Scientist: The target is the hypervirulence associated protein TUDOR domain-containing protein from Pseudomonadota.

Target sequence: MTKTFKPGDKVAWDTSQGETHGMVKKKLTAPTDIKSHHVAASKDDPQYLVESAKTGAKAAHKPDALTRK

Starting minibinder sequence: SNAERRKRAKRLADRISQIISDDQLNVEEAEKAGKLSLRQQRILKRLLARLDRIVRRLYGGDFKNYEAYKKEAQAIAARIRRILAAQ

The predicted pose of the binder on its target:
């Protein structure tokens, strides 16, 4: 099952440094670069741009990596 | 089959891409906190770029080198995490 989110949704995800909390900013449905990292998002395989609550840093994650909070 | 090998390579590329996303965020946090020397920042930037190149090659269909890419990505990710944890 594929989770879906909307801008403003509070989410958490796991990193090697522990669980991180943040907010969904945007659904990504096309290839996107975040800094120098290429994110291969598409309509069939969307990802979400998230923003860390702690630092404001942005990352892209697949729906299954995110937990709504 | 080539279709199955391509799917496997995409799954690995997806995993590595998520690791890059997390590690870039953690590197930025450590940099803002003043925890990284200039040398460490340069090393981390190069390591992240190497991971991104692996991702691009896997998405680009270079699945013949799957096992080598998997092993290299694991080693790079471990090195990034050691540098971050040493703070």
């Amino acid at each position: 099952m594929t989770k879906t989110f909307k801008p403003g949704d509070k989410v958490a995800w796991d990193t090697s440094q522990g669980e991180t909390h943040g907010m969904v900013k945007k659904k990504l449905t096309a290839p996107t670069d975040i800094k120098s990292h290429h994110v291969a998002a598409s309509k069939d395989d969307p990802q979400y741009l998230v923003e860390s609550a702690k630092t404001g840093a942005k990352a892209a994650h697949k729906p299954d990596a995110l937990t709504r909070k | 089959s080539n279709a199955e090998r391509r799917k496997r390579a995409k799954r690995l590329a997806d995993r590595i891409s998520q690791i890059i996303s997390d590690d870039q965020l953690n590197v930025e946090e450590a940099e803002k906190a003043g925890k990284l020397s200039l040398r460490q920042q340069r090393i981390l930037k190069r390591l992240l770029a190497r991971l991104d190149r692996i991702v691009r090659r896997l998405y680009g269909g270079d699945f013949k080198n799957y096992e080598a890419y998997k092993k290299e990505a694991q080693a790079i990710a471990a090195r990034i995490r050691r540098i971050l944890a040493a703070q």

All structures and effects on binding here are computed predictions, with no experimental test behind them.

What comes of changing the binder's glutamine 18 to valine and glutamate 28 to asparagine in helix 1, with tyrosine 59 to glutamate in helix 2?

Colleague: The calculation disfavors that mutant. Neither it nor the starting design has a reliable placement on the target, so contacts cannot explain why. The starting design remains the parent, the best design so far and the basis for comparison.

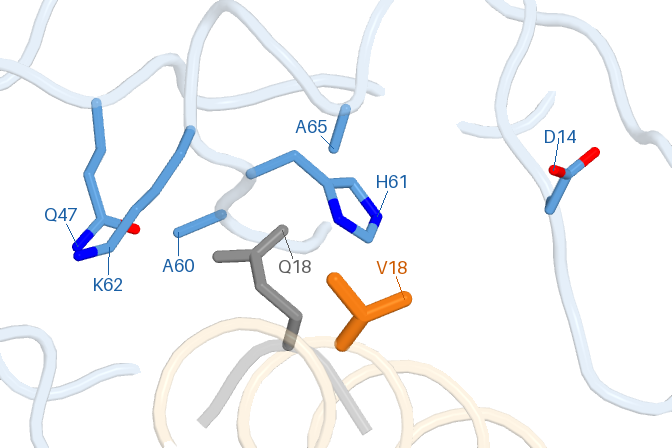
Binder glutamine 18 to valine, with the old side chain in gray, the new one in orange, and target residues including Gln47, His61 and Lys62 in blue. Dashes in these pictures mark polar contacts in a single prediction; the text counts only contacts that most of the models share.

Scientist: What about aspartate 22 to serine, in helix 1?

Colleague: This replacement is favored and gives us a new parent. The binder now takes a defined position, with its Ser22 against target Thr15. A small, neutral side chain may suit this spot better than a carboxylate, which is costly to remove from water.

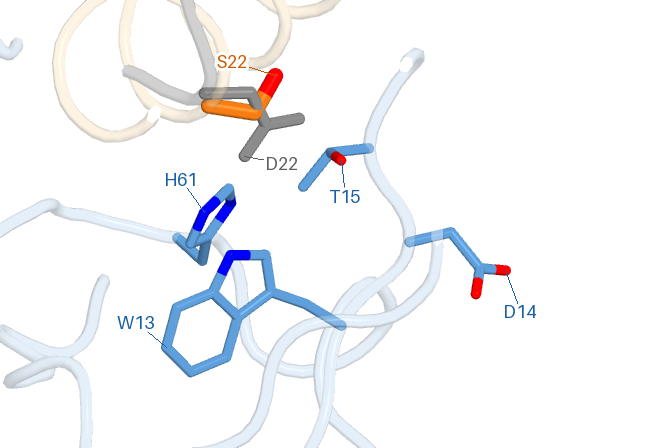
Binder aspartate 22 to serine, with target Trp13, Thr15 and His61.

Scientist: And aspartate 52 to glutamine, in helix 2?

Colleague: The calculation is essentially indifferent, so the parent stays. Binder Asp52 hydrogen-bonds to target His37 and the backbone of His38. Glutamine bonds to target Ser36 instead, while binder Ser21 picks up a bond to His37. The exchange seems roughly even.

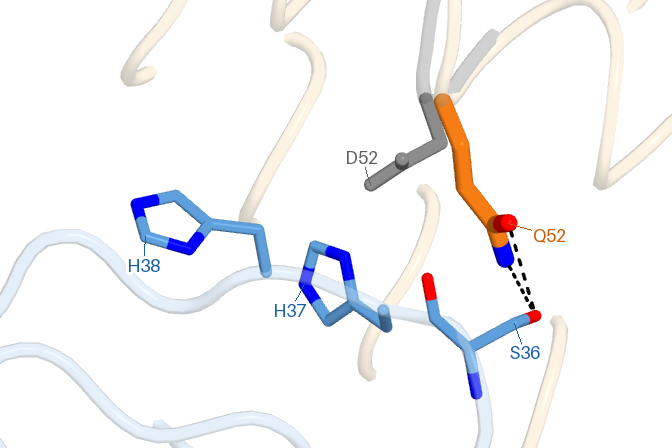
Binder aspartate 52 to glutamine, with target Ser36, His37 and His38.

Scientist: Suppose we combine asparagine 26 to phenylalanine and glutamate 28 to leucine, in helix 1, with aspartate 52 to arginine.

Colleague: That mutant is strongly disfavored and has no dependable bound arrangement. In the parent, binder Asn26 hydrogen-bonds to target Thr15 and touches Gln17, while binder Glu28 forms a salt bridge with target Lys35 and rests on Ala57. Hydrophobic replacements cannot make those polar links, and arginine reverses the charge facing target His37. Any of these could contribute.

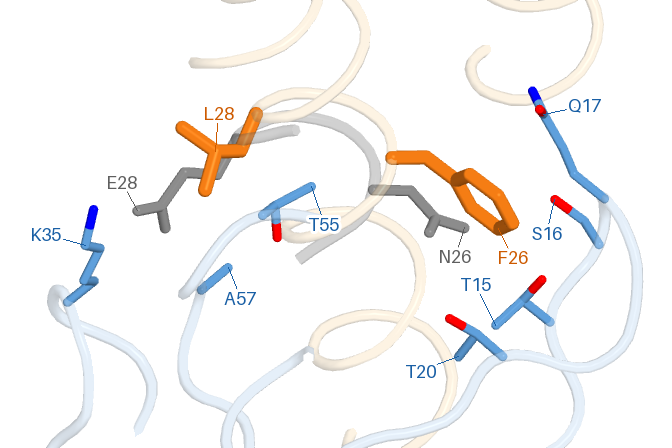
Binder asparagine 26 to phenylalanine and glutamate 28 to leucine, with target Thr15, Gln17, Lys35 and Ala57.

Scientist: How does glutamine 18 to asparagine fare?

Colleague: It is heavily disfavored by the calculation. Binder Gln18 hydrogen-bonds to target Gln47, His61 and the Lys62 backbone, and lies against His61 and Lys62. With asparagine, the binder's placement becomes uncertain. The amide is retained on a side chain one carbon shorter, which suggests that reach matters.

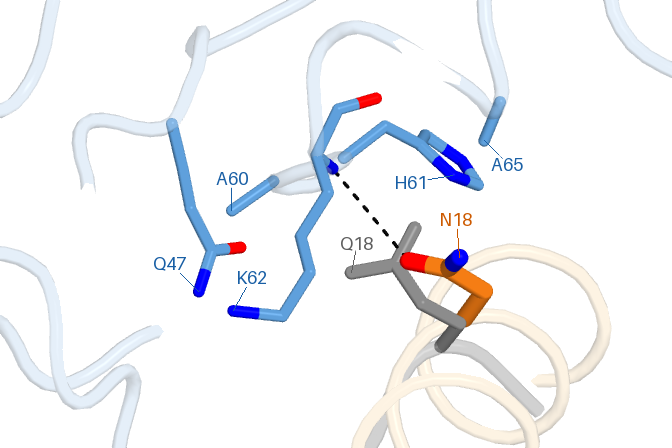
Binder glutamine 18 to asparagine, with target Gln47, His61 and Lys62.

Scientist: What about lysine 10 to arginine and serine 22 to alanine in helix 1, plus arginine 81 to isoleucine in helix 3?

Colleague: The combination is disfavored. Binder Lys10 makes a salt bridge with target Asp45, though it also sits near the target's like-charged Lys62; arginine finds no lasting partner. Binder Ala22 and Ile81 still touch target Thr15 and Ser16, respectively. Elsewhere, binder Gln18 loses its bond to target Gln47, while binder Arg56 gains a salt bridge with target Asp33. No single cause can be separated out.

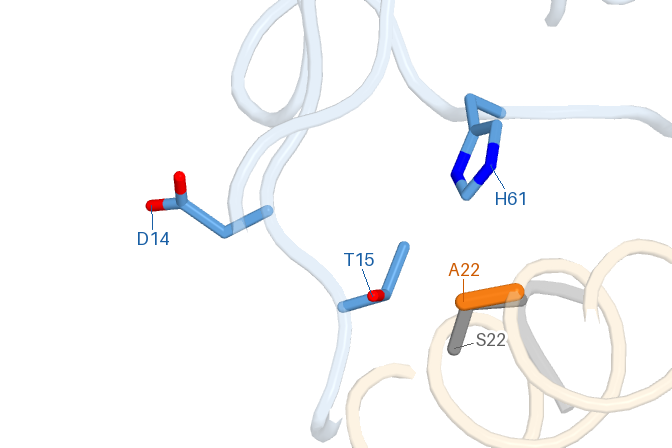
Binder serine 22 to alanine, with target Asp14, Thr15 and His61.

Scientist: And serine 17 to aspartate, in helix 1?

Colleague: The calculation disfavors it by a wide margin. Binder Ser17 hydrogen-bonds to target His37 through both side chain and backbone, whereas the mutant has no settled position. A larger, charged group may fit poorly on this side of the histidine.

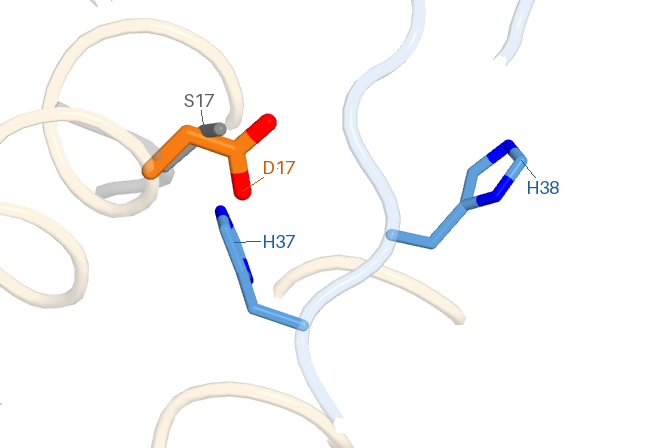
Binder serine 17 to aspartate, with target His37 and His38.

Scientist: What happens with lysine 10 to alanine, serine 17 to glycine and asparagine 26 to leucine?

Colleague: That mutant is disfavored. Binder Ala10 gives up the salt bridge with target Asp45, and binder Gly17 keeps only the backbone bond to target His37. Binder Leu26 touches target Thr15 and Gln17 but cannot hydrogen-bond, and binder Leu84 loses contact with Gln17. The combined loss of polar links is a plausible cause.

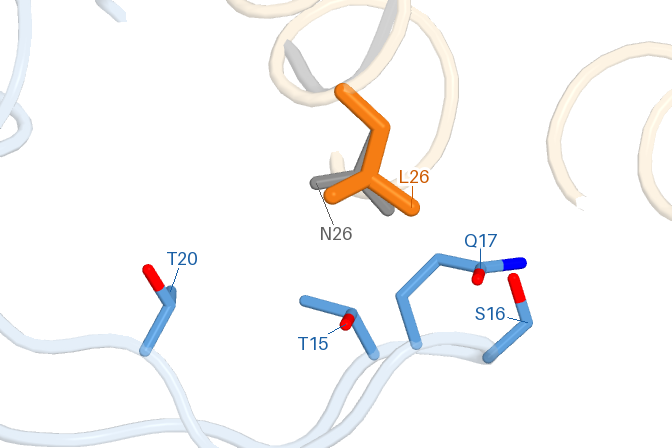
Binder asparagine 26 to leucine, with target Thr15, Ser16 and Gln17.

Scientist: How about aspartate 52 to glutamate?

Colleague: It is strongly favored by the calculation, and this mutant becomes the parent. Binder Glu52 keeps the bonds to target His37 and the His38 backbone, and also packs against His37. Binder Ser21 gains a bond to His37 too, but it does so with Gln52 without any net benefit. The likelier explanation is that the extra carbon adds packing while keeping the carboxylate well placed.

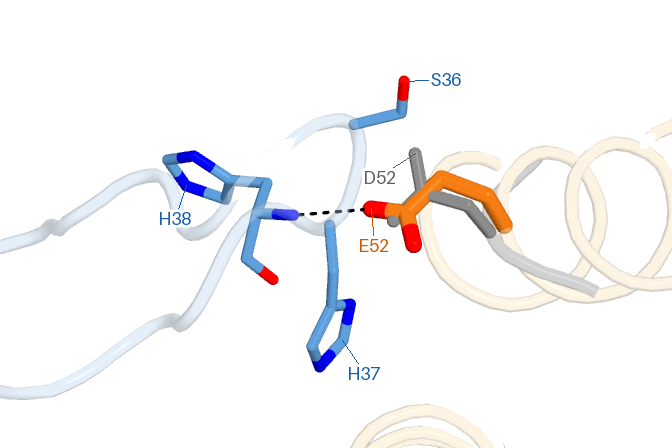
Binder aspartate 52 to glutamate, with target Ser36, His37 and His38.

Scientist: What does arginine 81 to serine do?

Colleague: The calculation disfavors it. Binder Ser81 retains the backbone hydrogen bond to target Gln17 but loses arginine's contact with target Ser16. Binder Asp14 also stops packing against target Lys62, so reduced packing may account for the result.

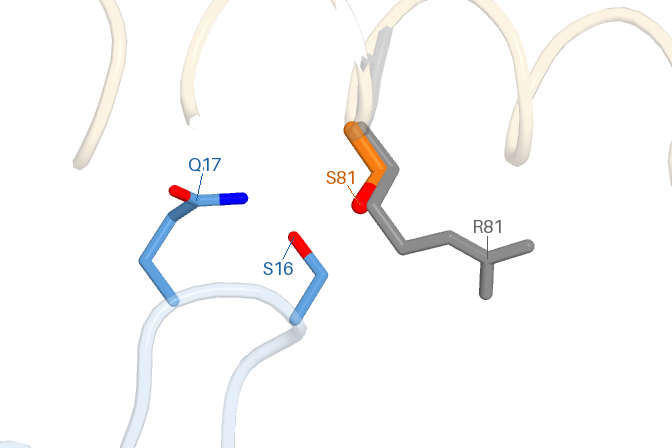
Binder arginine 81 to serine, with target Ser16 and Gln17.

Scientist: Take serine 17 to glutamine and leucine 25 to glutamate, in helix 1, with tyrosine 59 to arginine.

Colleague: Together they are strongly disfavored, and the binder no longer docks reliably. The parent's Leu25 nestles among target Ser52, Ala57, Lys58 and Ala59, and its Tyr59 rests on target Ala40. Burying a charge in place of leucine could be expensive, although the other replacements may share the blame.

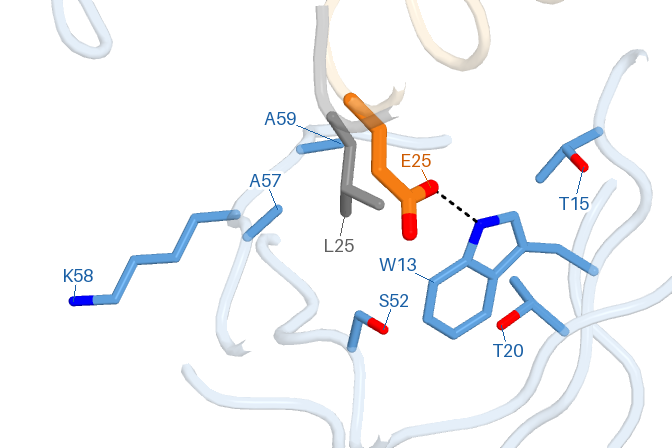
Binder leucine 25 to glutamate, with target Trp13, Ser52, Ala57, Lys58 and Ala59.

Scientist: And glutamate 29 to aspartate in helix 1, valine 55 to tyrosine in helix 2, and arginine 81 to serine?

Colleague: The calculation favors this mutant, so all three replacements pass into the parent. Binder Asp29 preserves glutamate's hydrogen bonds to target Ser52 and Thr55. Where valine has no persistent contact, binder Tyr55 lies against target His37 and bonds to the His38 backbone. Binder Ser81 adds a side-chain bond to target Gln17, and binder Leu25 now reaches target Trp13. Tyrosine is a plausible contributor, especially as Ser81 alone is disfavored, but this mutant does not isolate it.

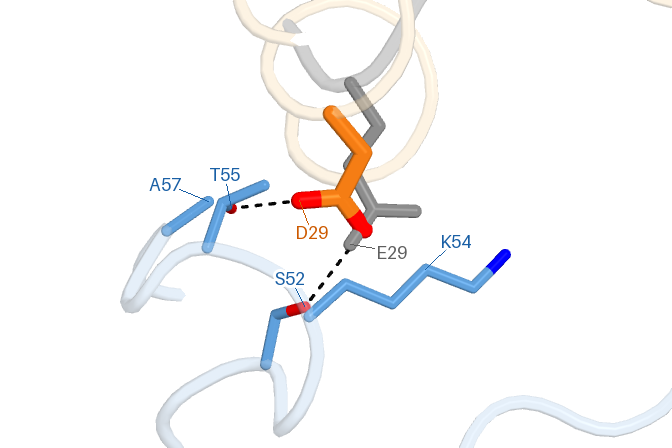
Binder glutamate 29 to aspartate, with target Ser52, Lys54 and Thr55.

Scientist: What about serine 22 to aspartate and lysine 32 to alanine in helix 1, with leucine 84 to alanine in helix 3?

Colleague: That set is heavily disfavored. The alanines remove the contacts of binder Lys32 with target Thr55 and of binder Leu84 with target Gln17. Binder Asp22 gains a hydrogen bond to target His61, yet binder Leu25 loses touch with target Trp13 and Ala59. Lost packing and the restored charge at position 22 may both matter.

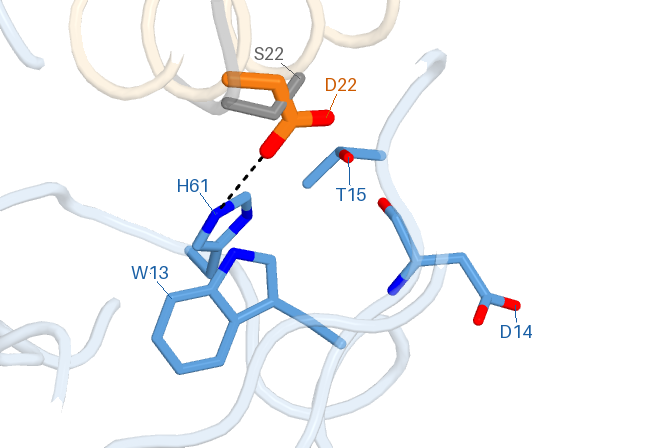
Binder serine 22 to aspartate, with target Trp13, Thr15 and His61.

Scientist: How does tyrosine 55 to leucine come out?

Colleague: Strongly disfavored by the calculation. Leucine only grazes target His37 and His38, without tyrosine's hydrogen bond to the backbone. Binder Gln24 also loses its contacts with target Ile34 and Lys35. Hydrophobic character alone appears insufficient here.

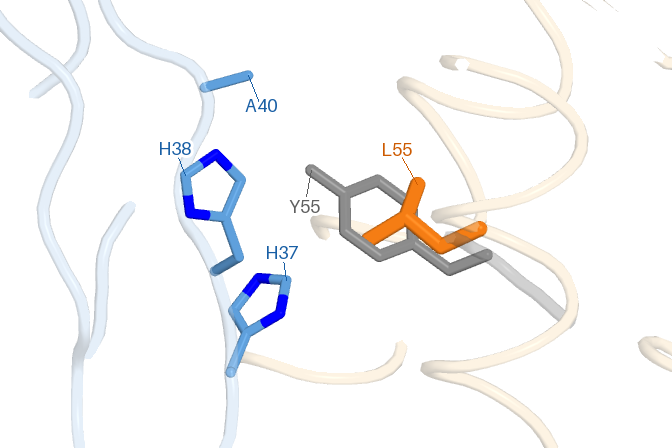
Binder tyrosine 55 to leucine, with target His37, His38 and Ala40.

Scientist: And tyrosine 55 to glutamate?

Colleague: The calculation strongly disfavors this too. Binder Glu55 hydrogen-bonds to target His37, but tyrosine's packing and backbone bond disappear, and binder Glu52 loses its own bond to His37. Together with the leucine result, this suggests that the site suits a long aromatic side chain with a hydrogen-bond donor at its tip.

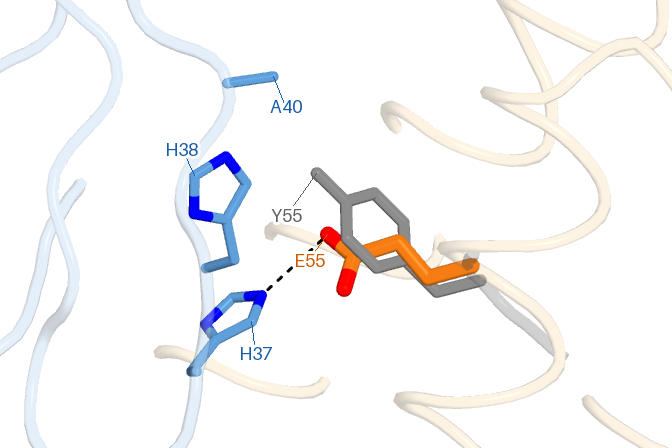
Binder tyrosine 55 to glutamate, with target His37, His38 and Ala40.

Scientist: What about glutamine 18 to glutamate?

Colleague: It is neither clearly favored nor disfavored, so the parent keeps glutamine. Binder Glu18 retains the bond to target His61 and trades packing against Lys62 for a bond to its backbone. Unlike asparagine, glutamate matches glutamine's length, supporting the idea that reach matters more than charge.

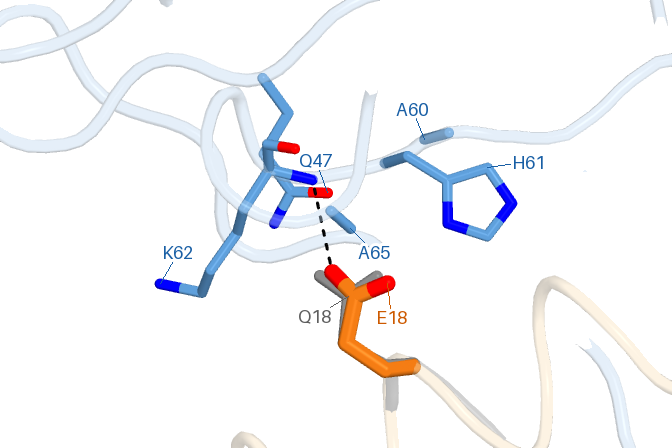
Binder glutamine 18 to glutamate, with target Gln47, His61 and Lys62.

Scientist: And serine 81 to asparagine?

Colleague: The calculation has no real preference, and serine stays. Binder Asn81 keeps the bonds to target Gln17 and adds contact with Ser16. Binder Lys32 gains a bond to the target's Thr55 backbone, while binder Asn26 stops packing against target Thr15. These shifts may offset one another.

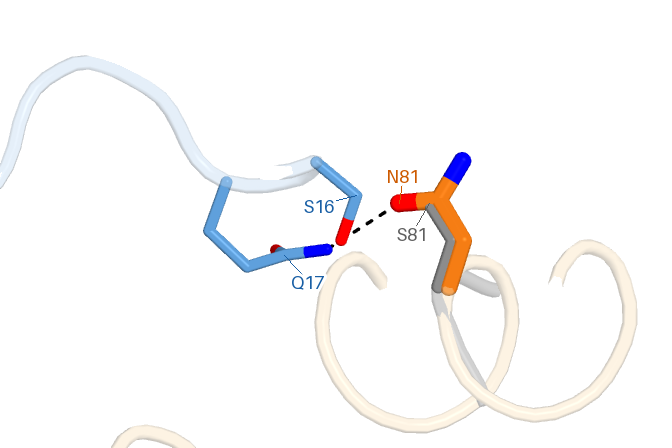
Binder serine 81 to asparagine, with target Ser16 and Gln17.

Scientist: Which design comes out best overall?

Colleague: The current parent, which the calculation strongly favors over the start. It carries aspartate 22 to serine, glutamate 29 to aspartate, aspartate 52 to glutamate, valine 55 to tyrosine and arginine 81 to serine.

Final sequence: SNAERRKRAKRLADRISQIISSDQLNVEDAEKAGKLSLRQQRILKRLLARLERIYRRLYGGDFKNYEAYKKEAQAIAARISRILAAQ

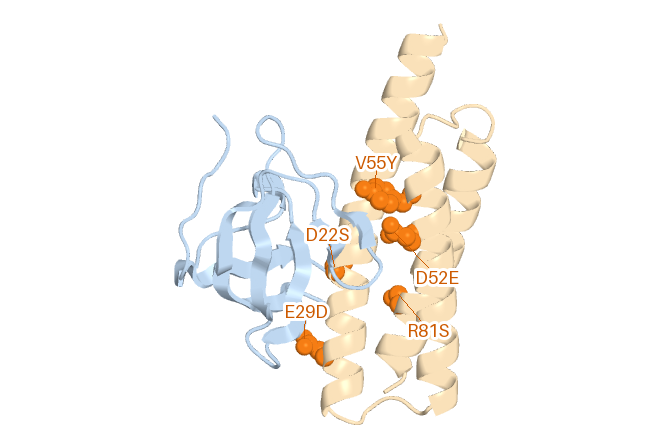
The final complex, with the target in pale blue, the binder in pale orange, and side chains that differ from the start as orange spheres.

Scientist: So what does this target want from a binder?

Colleague: The predictions favor a first helix with a small, neutral serine at 22 against target Thr15, the reach of glutamine or glutamate at 18 toward target His61, and serine at 17 beside target His37. In helix 2, they favor glutamate at 52 and tyrosine at 55, each packing against target His37 and bonding to the His38 backbone.

The modeled interface also rests on the binder's hydrophobic Leu25 near target Trp13 and Ala59, and on its polar Asn26, Glu28 and Asp29, which meet target Thr15, Lys35 and Thr55, respectively. Binder Tyr59 and Leu84 add packing. These positions change only in combinations, so their individual needs are less certain. At binder position 81, serine and asparagine serve about equally beside target Gln17, although serine alone is disfavored relative to arginine.

The predictions argue against shortening binder residue 18, placing aspartate at 17 or 22, and exchanging Tyr55 for leucine or glutamate. More tentatively, they discourage a charge at 25 and hydrophobic replacements at 26 and 28.